Substitutions in a minibinder against a Bacillota nuclease-related domain-containing protein

The starting design is a 79-residue minibinder with two helices. It sits against a nuclease-related domain-containing protein from Bacillota, and the target sequence shown may be one domain of that protein. All structures and changes in binding described here come from computation, not from experiment.

Target sequence: MPKGLTDLLAQAISDIYWTDERIGKYGEKLTERKLNLINLFGRKGKTLKNIYIPKDNGETSEIDLVYITAKGIFVLESKNYSGWIFGDAESHYWTSCLPNKTKNRFYNPLKQNCTHIKWLSSYMSQFSSIRIPMYSVIVFSERCELKKVPDDSKAVIICKRDSLYRKIRKIWDTLPD

Starting design: RRERRRRRRALRANEQALLILFAYALQMQKKMVKRFERKIDKSDEDDETKKRAKRYLKRVKKELDEALERVARSERRNQ

Helix 1 of the binder supplies most of the interface. Its Leu18 and Leu21 rest on a hydrophobic patch formed largely by the target's strand residues Leu48, Ile51, Ile53, Val66 and Ile68, while its Leu19 and Phe22 meet Phe127 on a target helix. Binder residues Asn14, Tyr24 and Gln29 form hydrogen bonds to the target backbone, and Glu15 forms one to the target's Tyr123. Helix 2 runs alongside the target's Phe127 and the following loop, which includes Ser128 and Ile130.

Each candidate is made from the working design, the best one up to that point, and is compared with it. All substitutions are in the binder.

1. With N14V, predicted affinity falls sharply. Asn14, in helix 1, lies against the target's Tyr52 and forms a hydrogen bond to its backbone. Valine has no polar side-chain group to make that bond, a plausible cause of the loss, but the candidate cannot be placed reliably on the target and its contacts are unknown. The starting design remains the working design.

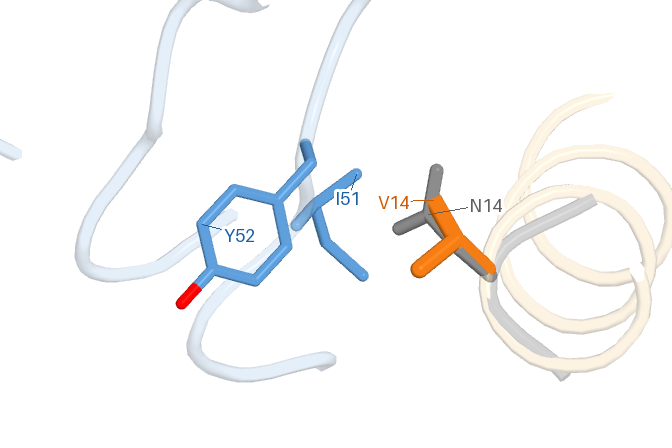
N14V laid onto the earlier design's pose near target Ile51 and Tyr52, with the old side chain in gray, the new one in orange and target residues in blue. These views use one predicted model apiece and draw its polar contacts as dashes; the text counts only contacts that most of the models share.

2. The A67G candidate is a better predicted binder. Ala67, in helix 2, rests against the target's Ser128, whereas glycine only grazes Phe127 and Ser128, and the binder shifts its position. Glycine usually costs a helix some stability, but removing the methyl group may let this one settle more comfortably against the target loop. A67G is carried forward in the working design.

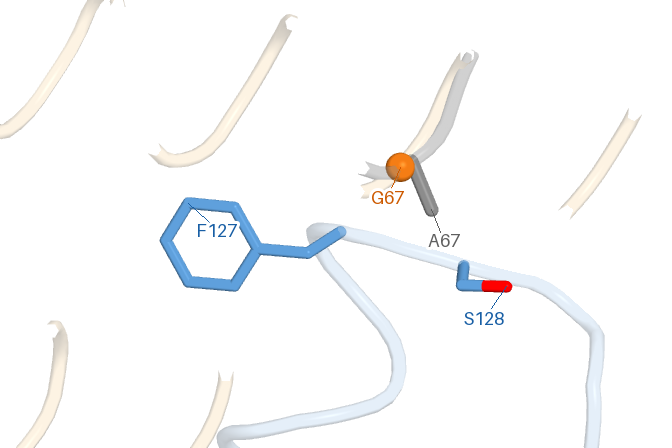
A67G beside target Phe127 and Ser128.

3. Together, L21A, K39R and G67R have a strongly negative predicted effect. In the working design, Leu21 fits against the target's Leu48, Val66 and Ile68, while Lys39 merely brushes Asp177 and Gly67 lies close to Phe127 and Ser128. No dependable placement emerges for the candidate. Alanine could leave a hollow over the hydrophobic strands, and arginine at position 67 could crowd the loop, but the effects cannot be separated. None of the substitutions is kept.

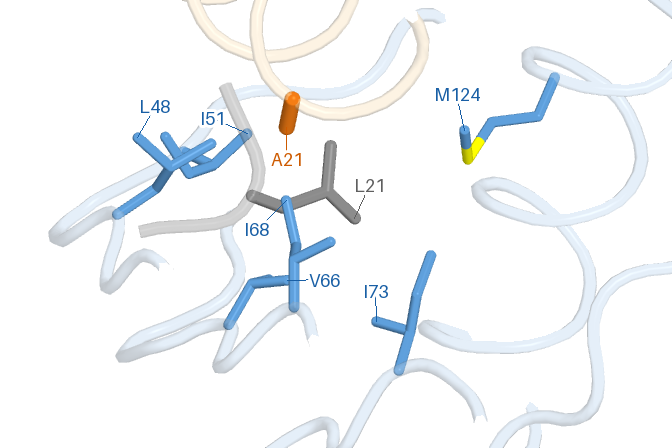
L21A with target Leu48, Ile51, Val66, Ile68, Ile73 and Met124.

4. N14Y is predicted to impair binding severely. The tyrosine still lies against the target's Tyr52, but the hydrogen bond that Asn14 makes to the backbone is gone. New contacts of binder Leu18 with target Trp119 and of binder Met28 with target Lys44 do not compensate. Taken with the valine result, this suggests that the position needs a compact polar group able to reach the strand backbone. Asn14 stays.

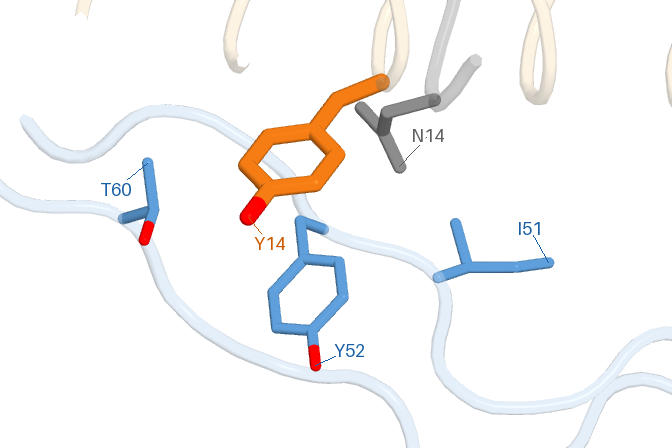
N14Y near target Ile51, Tyr52 and Thr60.

5. After R70K, predicted binding is essentially unchanged. Arg70, in helix 2, lies along the target's Phe127 and donates a hydrogen bond to its backbone. Lysine keeps the side-chain contact but not the bond, the binder shifts, and its Leu26 comes against the target's Met124. Either the bond contributes little or the rearrangement offsets its loss. The working design retains arginine.

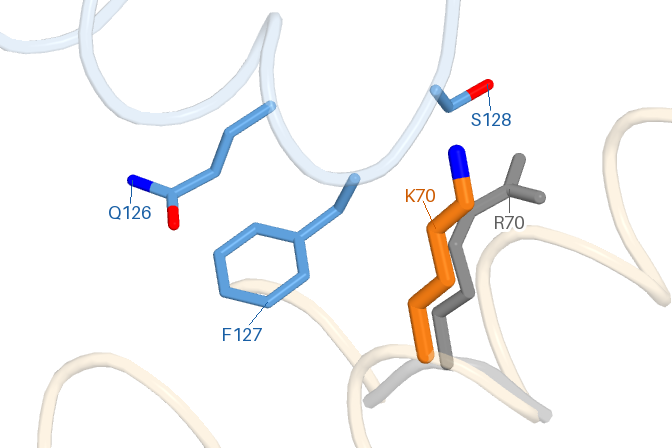
R70K beside target Gln126, Phe127 and Ser128.

6. L64V gives a much poorer predicted binder. Both leucine and valine at this helix 2 position touch Ile130 in the target loop, so the contacts alone do not explain the result. Valine is shorter, branches close to the backbone and is less suited to a helix, and it may therefore cover Ile130 less well or disturb the binder's own fold. Leu64 is retained.

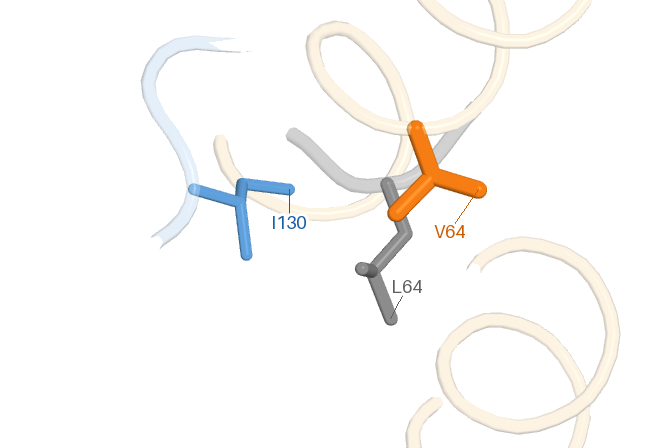
L64V next to target Ile130.

7. For Y24H, M32Y and R70M in combination, predicted binding is greatly reduced. Beforehand, binder Tyr24 covers the target's Gly45, Lys46 and Ile68, Met32 meets Ala70 and Asp177, and Arg70 bonds to the Phe127 backbone. How the candidate would sit is uncertain. Histidine offers a smaller ring, tyrosine is bulkier and stiffer than methionine, and methionine cannot donate arginine's hydrogen bond. Any of these could contribute, and the set is discarded.

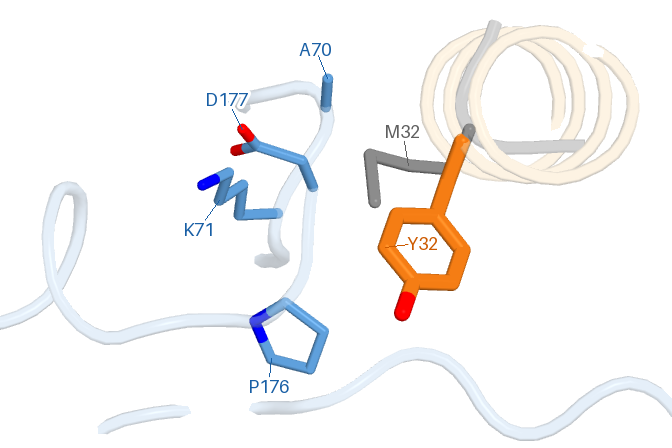
M32Y laid onto the earlier design's pose, near target Ala70, Lys71, Pro176 and Asp177.

8. The candidate carrying L21V, Q29F and E63D shows a large fall in predicted affinity. Val21 still reaches the target's Leu48 and Ile68 but no longer Val66. Phe29 keeps the contact with target Ile132 and adds Ile130, yet gives up the hydrogen bond from Gln29 to the Ala70 backbone. Asp63 stays against target Ile130 but lacks the bond that the longer Glu63 makes to Ser129 in the working design. Binder Leu18 also gains a contact with target Trp119. Each substitution thus sacrifices an interaction, and none can be blamed alone. The working design stands.

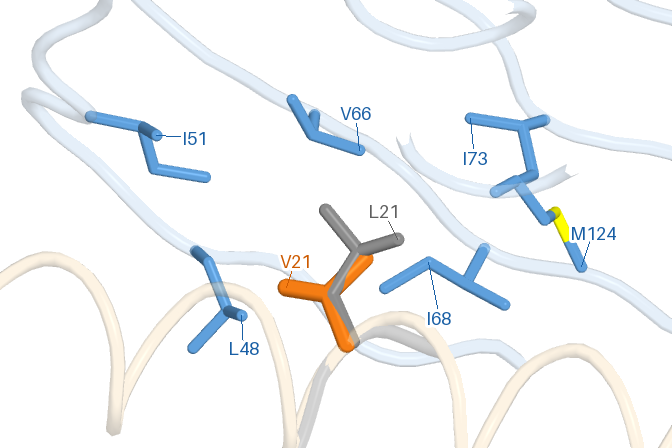
L21V with target Leu48, Ile51, Val66, Ile68, Ile73 and Met124.

9. K39R on its own has no appreciable predicted effect. Lysine and arginine are both positively charged, and at this helix 1 position each only skims the target's Asp177. Elsewhere, binder Val60 comes into contact with target Ile130. The result suggests that the loss in candidate 3 stems from L21A, G67R or both. Lys39 is left in place.

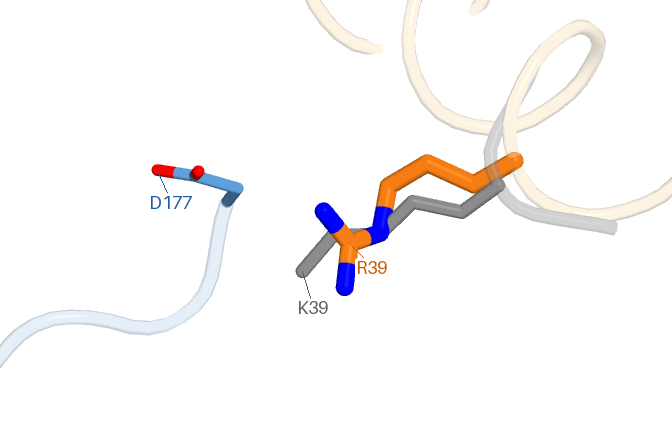
K39R near target Asp177.

10. With L26M, M28Q and R35H, predicted affinity stays about level. Met26, like leucine, has only glancing contact with the target's Ser128 and Ile132, and neither residue at position 35 engages the target consistently. Gln28 rests on the target's Thr69 and Ala70 as methionine does, suggesting that a polar side chain of similar length can serve here. Binder Val60 again meets target Ile130. These substitutions are not carried forward.

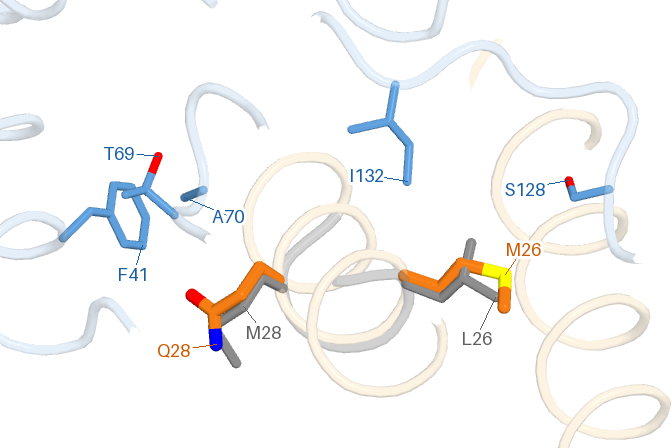
M28Q and L26M, with the old binder laid onto the new pose, near target Phe41, Thr69, Ala70, Ser128 and Ile132.

11. Combining L19W, M32W and R70W is predicted to impair binding heavily. Binder Leu19 and Arg70 both lie against the target's Phe127, and Met32 lies against Ala70 and Asp177. The candidate has no well-defined position on the target. Large, rigid indole rings may not fit where more flexible side chains do, particularly with two of them around Phe127, although no single tryptophan can be held responsible. All three are set aside.

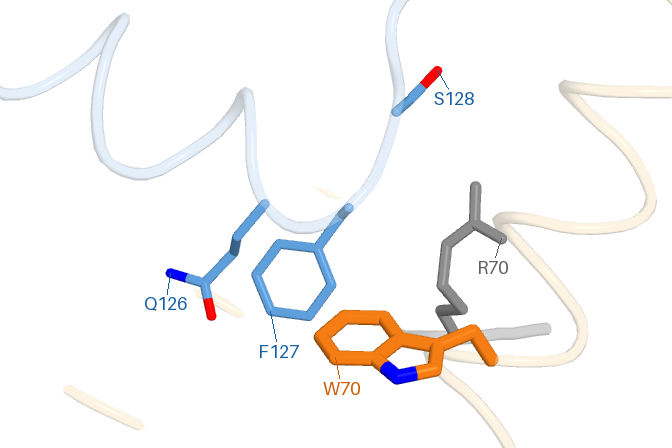
R70W laid onto the earlier design's pose, beside target Gln126, Phe127 and Ser128.

12. With A17H, F22V and D47E, predicted affinity rises substantially. Phe22 contacts the target's Met124 and Phe127, and the smaller valine keeps both while adding Tyr123. His17 lightly touches target Lys49 as well as Leu48, which alanine already grazes, and position 47 in helix 2 has no lasting target contact as either aspartate or glutamate. Nearby, binder Ile20 now meets target Lys46, and Leu21 reaches target Leu120. Removing the phenyl ring may let helix 1 seat more closely, but no candidate isolates F22V, so the gain belongs to the set. All three join A67G in the working design.

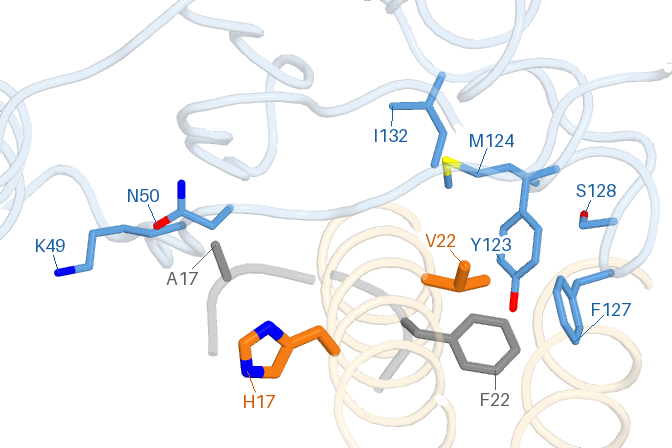
F22V and A17H with target Lys49, Asn50, Tyr123, Met124, Phe127, Ser128 and Ile132.

13. E15P, L18V and R70M together yield a far poorer predicted binder. Pro15 loses the hydrogen bond from Glu15 to the target's Tyr123, and Met70 stays on Phe127 without bonding to its backbone. Val18 keeps leucine's contacts with target Ile51 and Tyr123 and adds Ile53, while binder Leu21 gains target Ile51. However, binder Asn14 loses both its contact and its hydrogen bond with Tyr52, and Ile20 leaves target Lys46. Proline may distort helix 1 and dislodge the neighbouring Asn14, though the other substitutions could share the blame. The working design is unaltered.

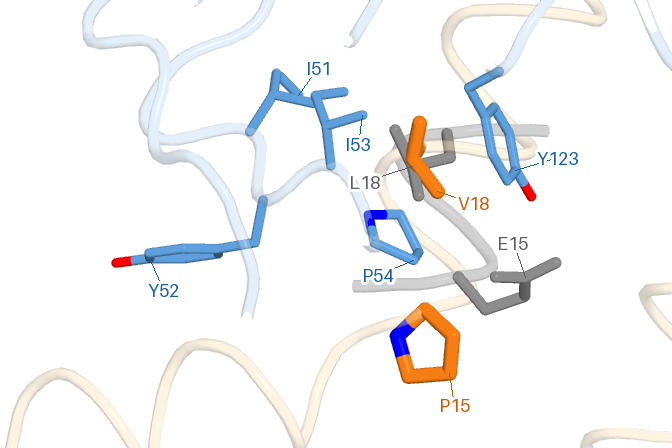
L18V and E15P near target Ile51, Tyr52, Ile53, Pro54 and Tyr123.

14. K51R leaves predicted binding much as it is. Neither lysine nor arginine at this helix 2 position makes a persistent contact with the target, and the charge is conserved, which fits the lack of effect. The binder keeps Lys51.

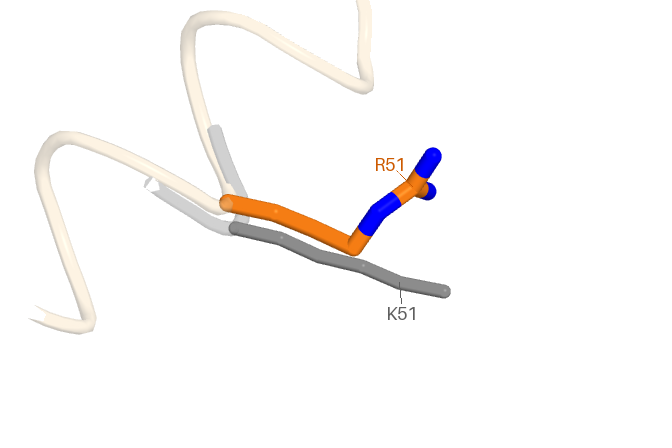
K51R, with no target residue close enough to be drawn.

15. The predicted effect of L18V, L21K and L26I is strongly negative. Leu21 by now nestles among the target's Leu48, Val66, Ile68, Leu120 and Met124, and lysine retains only Ile68. Val18 again adds target Ile53 to Ile51 and Tyr123, Ile26 grazes Ile132 but no longer Ser128, and binder Ile20 loses target Lys46. A charged side chain in a hydrophobic pocket is the likeliest cause, although L21K is not tested alone and L18V also appears in candidate 13. None is adopted.

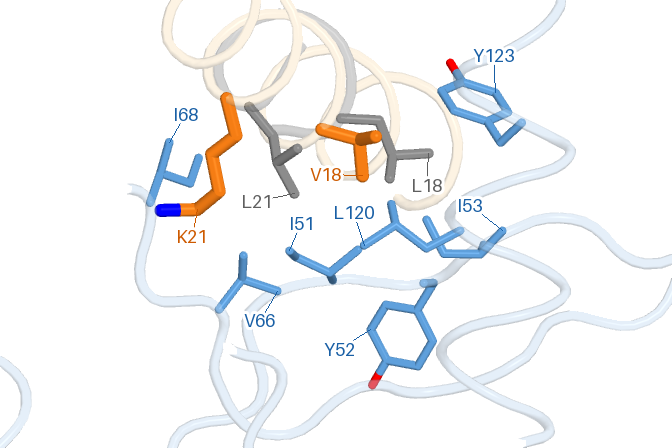
L21K and L18V with target Ile51, Tyr52, Ile53, Val66, Ile68, Leu120 and Tyr123.

The best design overall is candidate 12, which differs from the start by A17H, F22V, D47E and A67G. Its predicted binding is greatly improved over the starting design, and its interface is modelled with confidence.

Final design: RRERRRRRRALRANEQHLLILVAYALQMQKKMVKRFERKIDKSDEDEETKKRAKRYLKRVKKELDEGLERVARSERRNQ

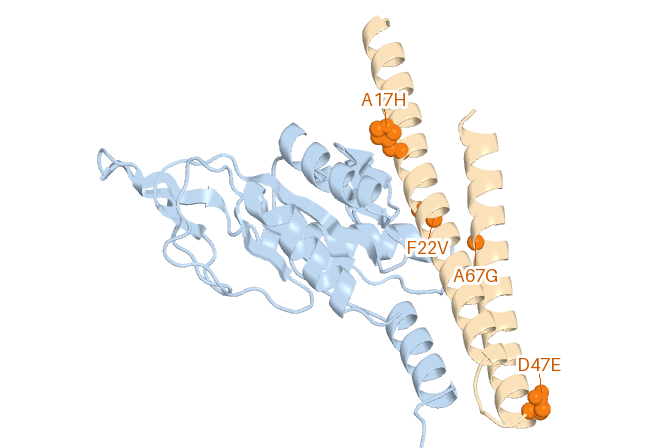
The whole final complex, with the target in pale blue, the binder in pale orange and the side chains that differ from the start as orange spheres.

For this target, the predictions favor a binder whose first helix lays aliphatic side chains over the hydrophobic strands and the adjoining target helix. Binder Leu21 is central, flanked by Leu18 on target Ile51 and Tyr123 and by Leu19 on Phe127. Every candidate that shortens Leu18 or Leu21, or puts a charge at position 21, is a much poorer predicted binder, though always with other substitutions present. Small residues appear to suit the region around target Phe127: glycine at position 67 helps on its own, and valine at 22 belongs to the most favorable set.

Single substitutions give the clearest support to binder Asn14, which bonds to the target's Tyr52 backbone, and Leu64, which covers target Ile130. On weaker evidence, the predictions also favor keeping binder Glu15 and Gln29 for their hydrogen bonds to target Tyr123 and Ala70, along with Tyr24 and Met32. Position 70 accepts arginine or lysine, and positions 26, 28, 35, 39 and 51 tolerate the changes tried. The predictions argue against valine or tyrosine at 14 and valine at 64 and, less directly, against proline at 15 and bulky side chains at 32 or around the target's Phe127.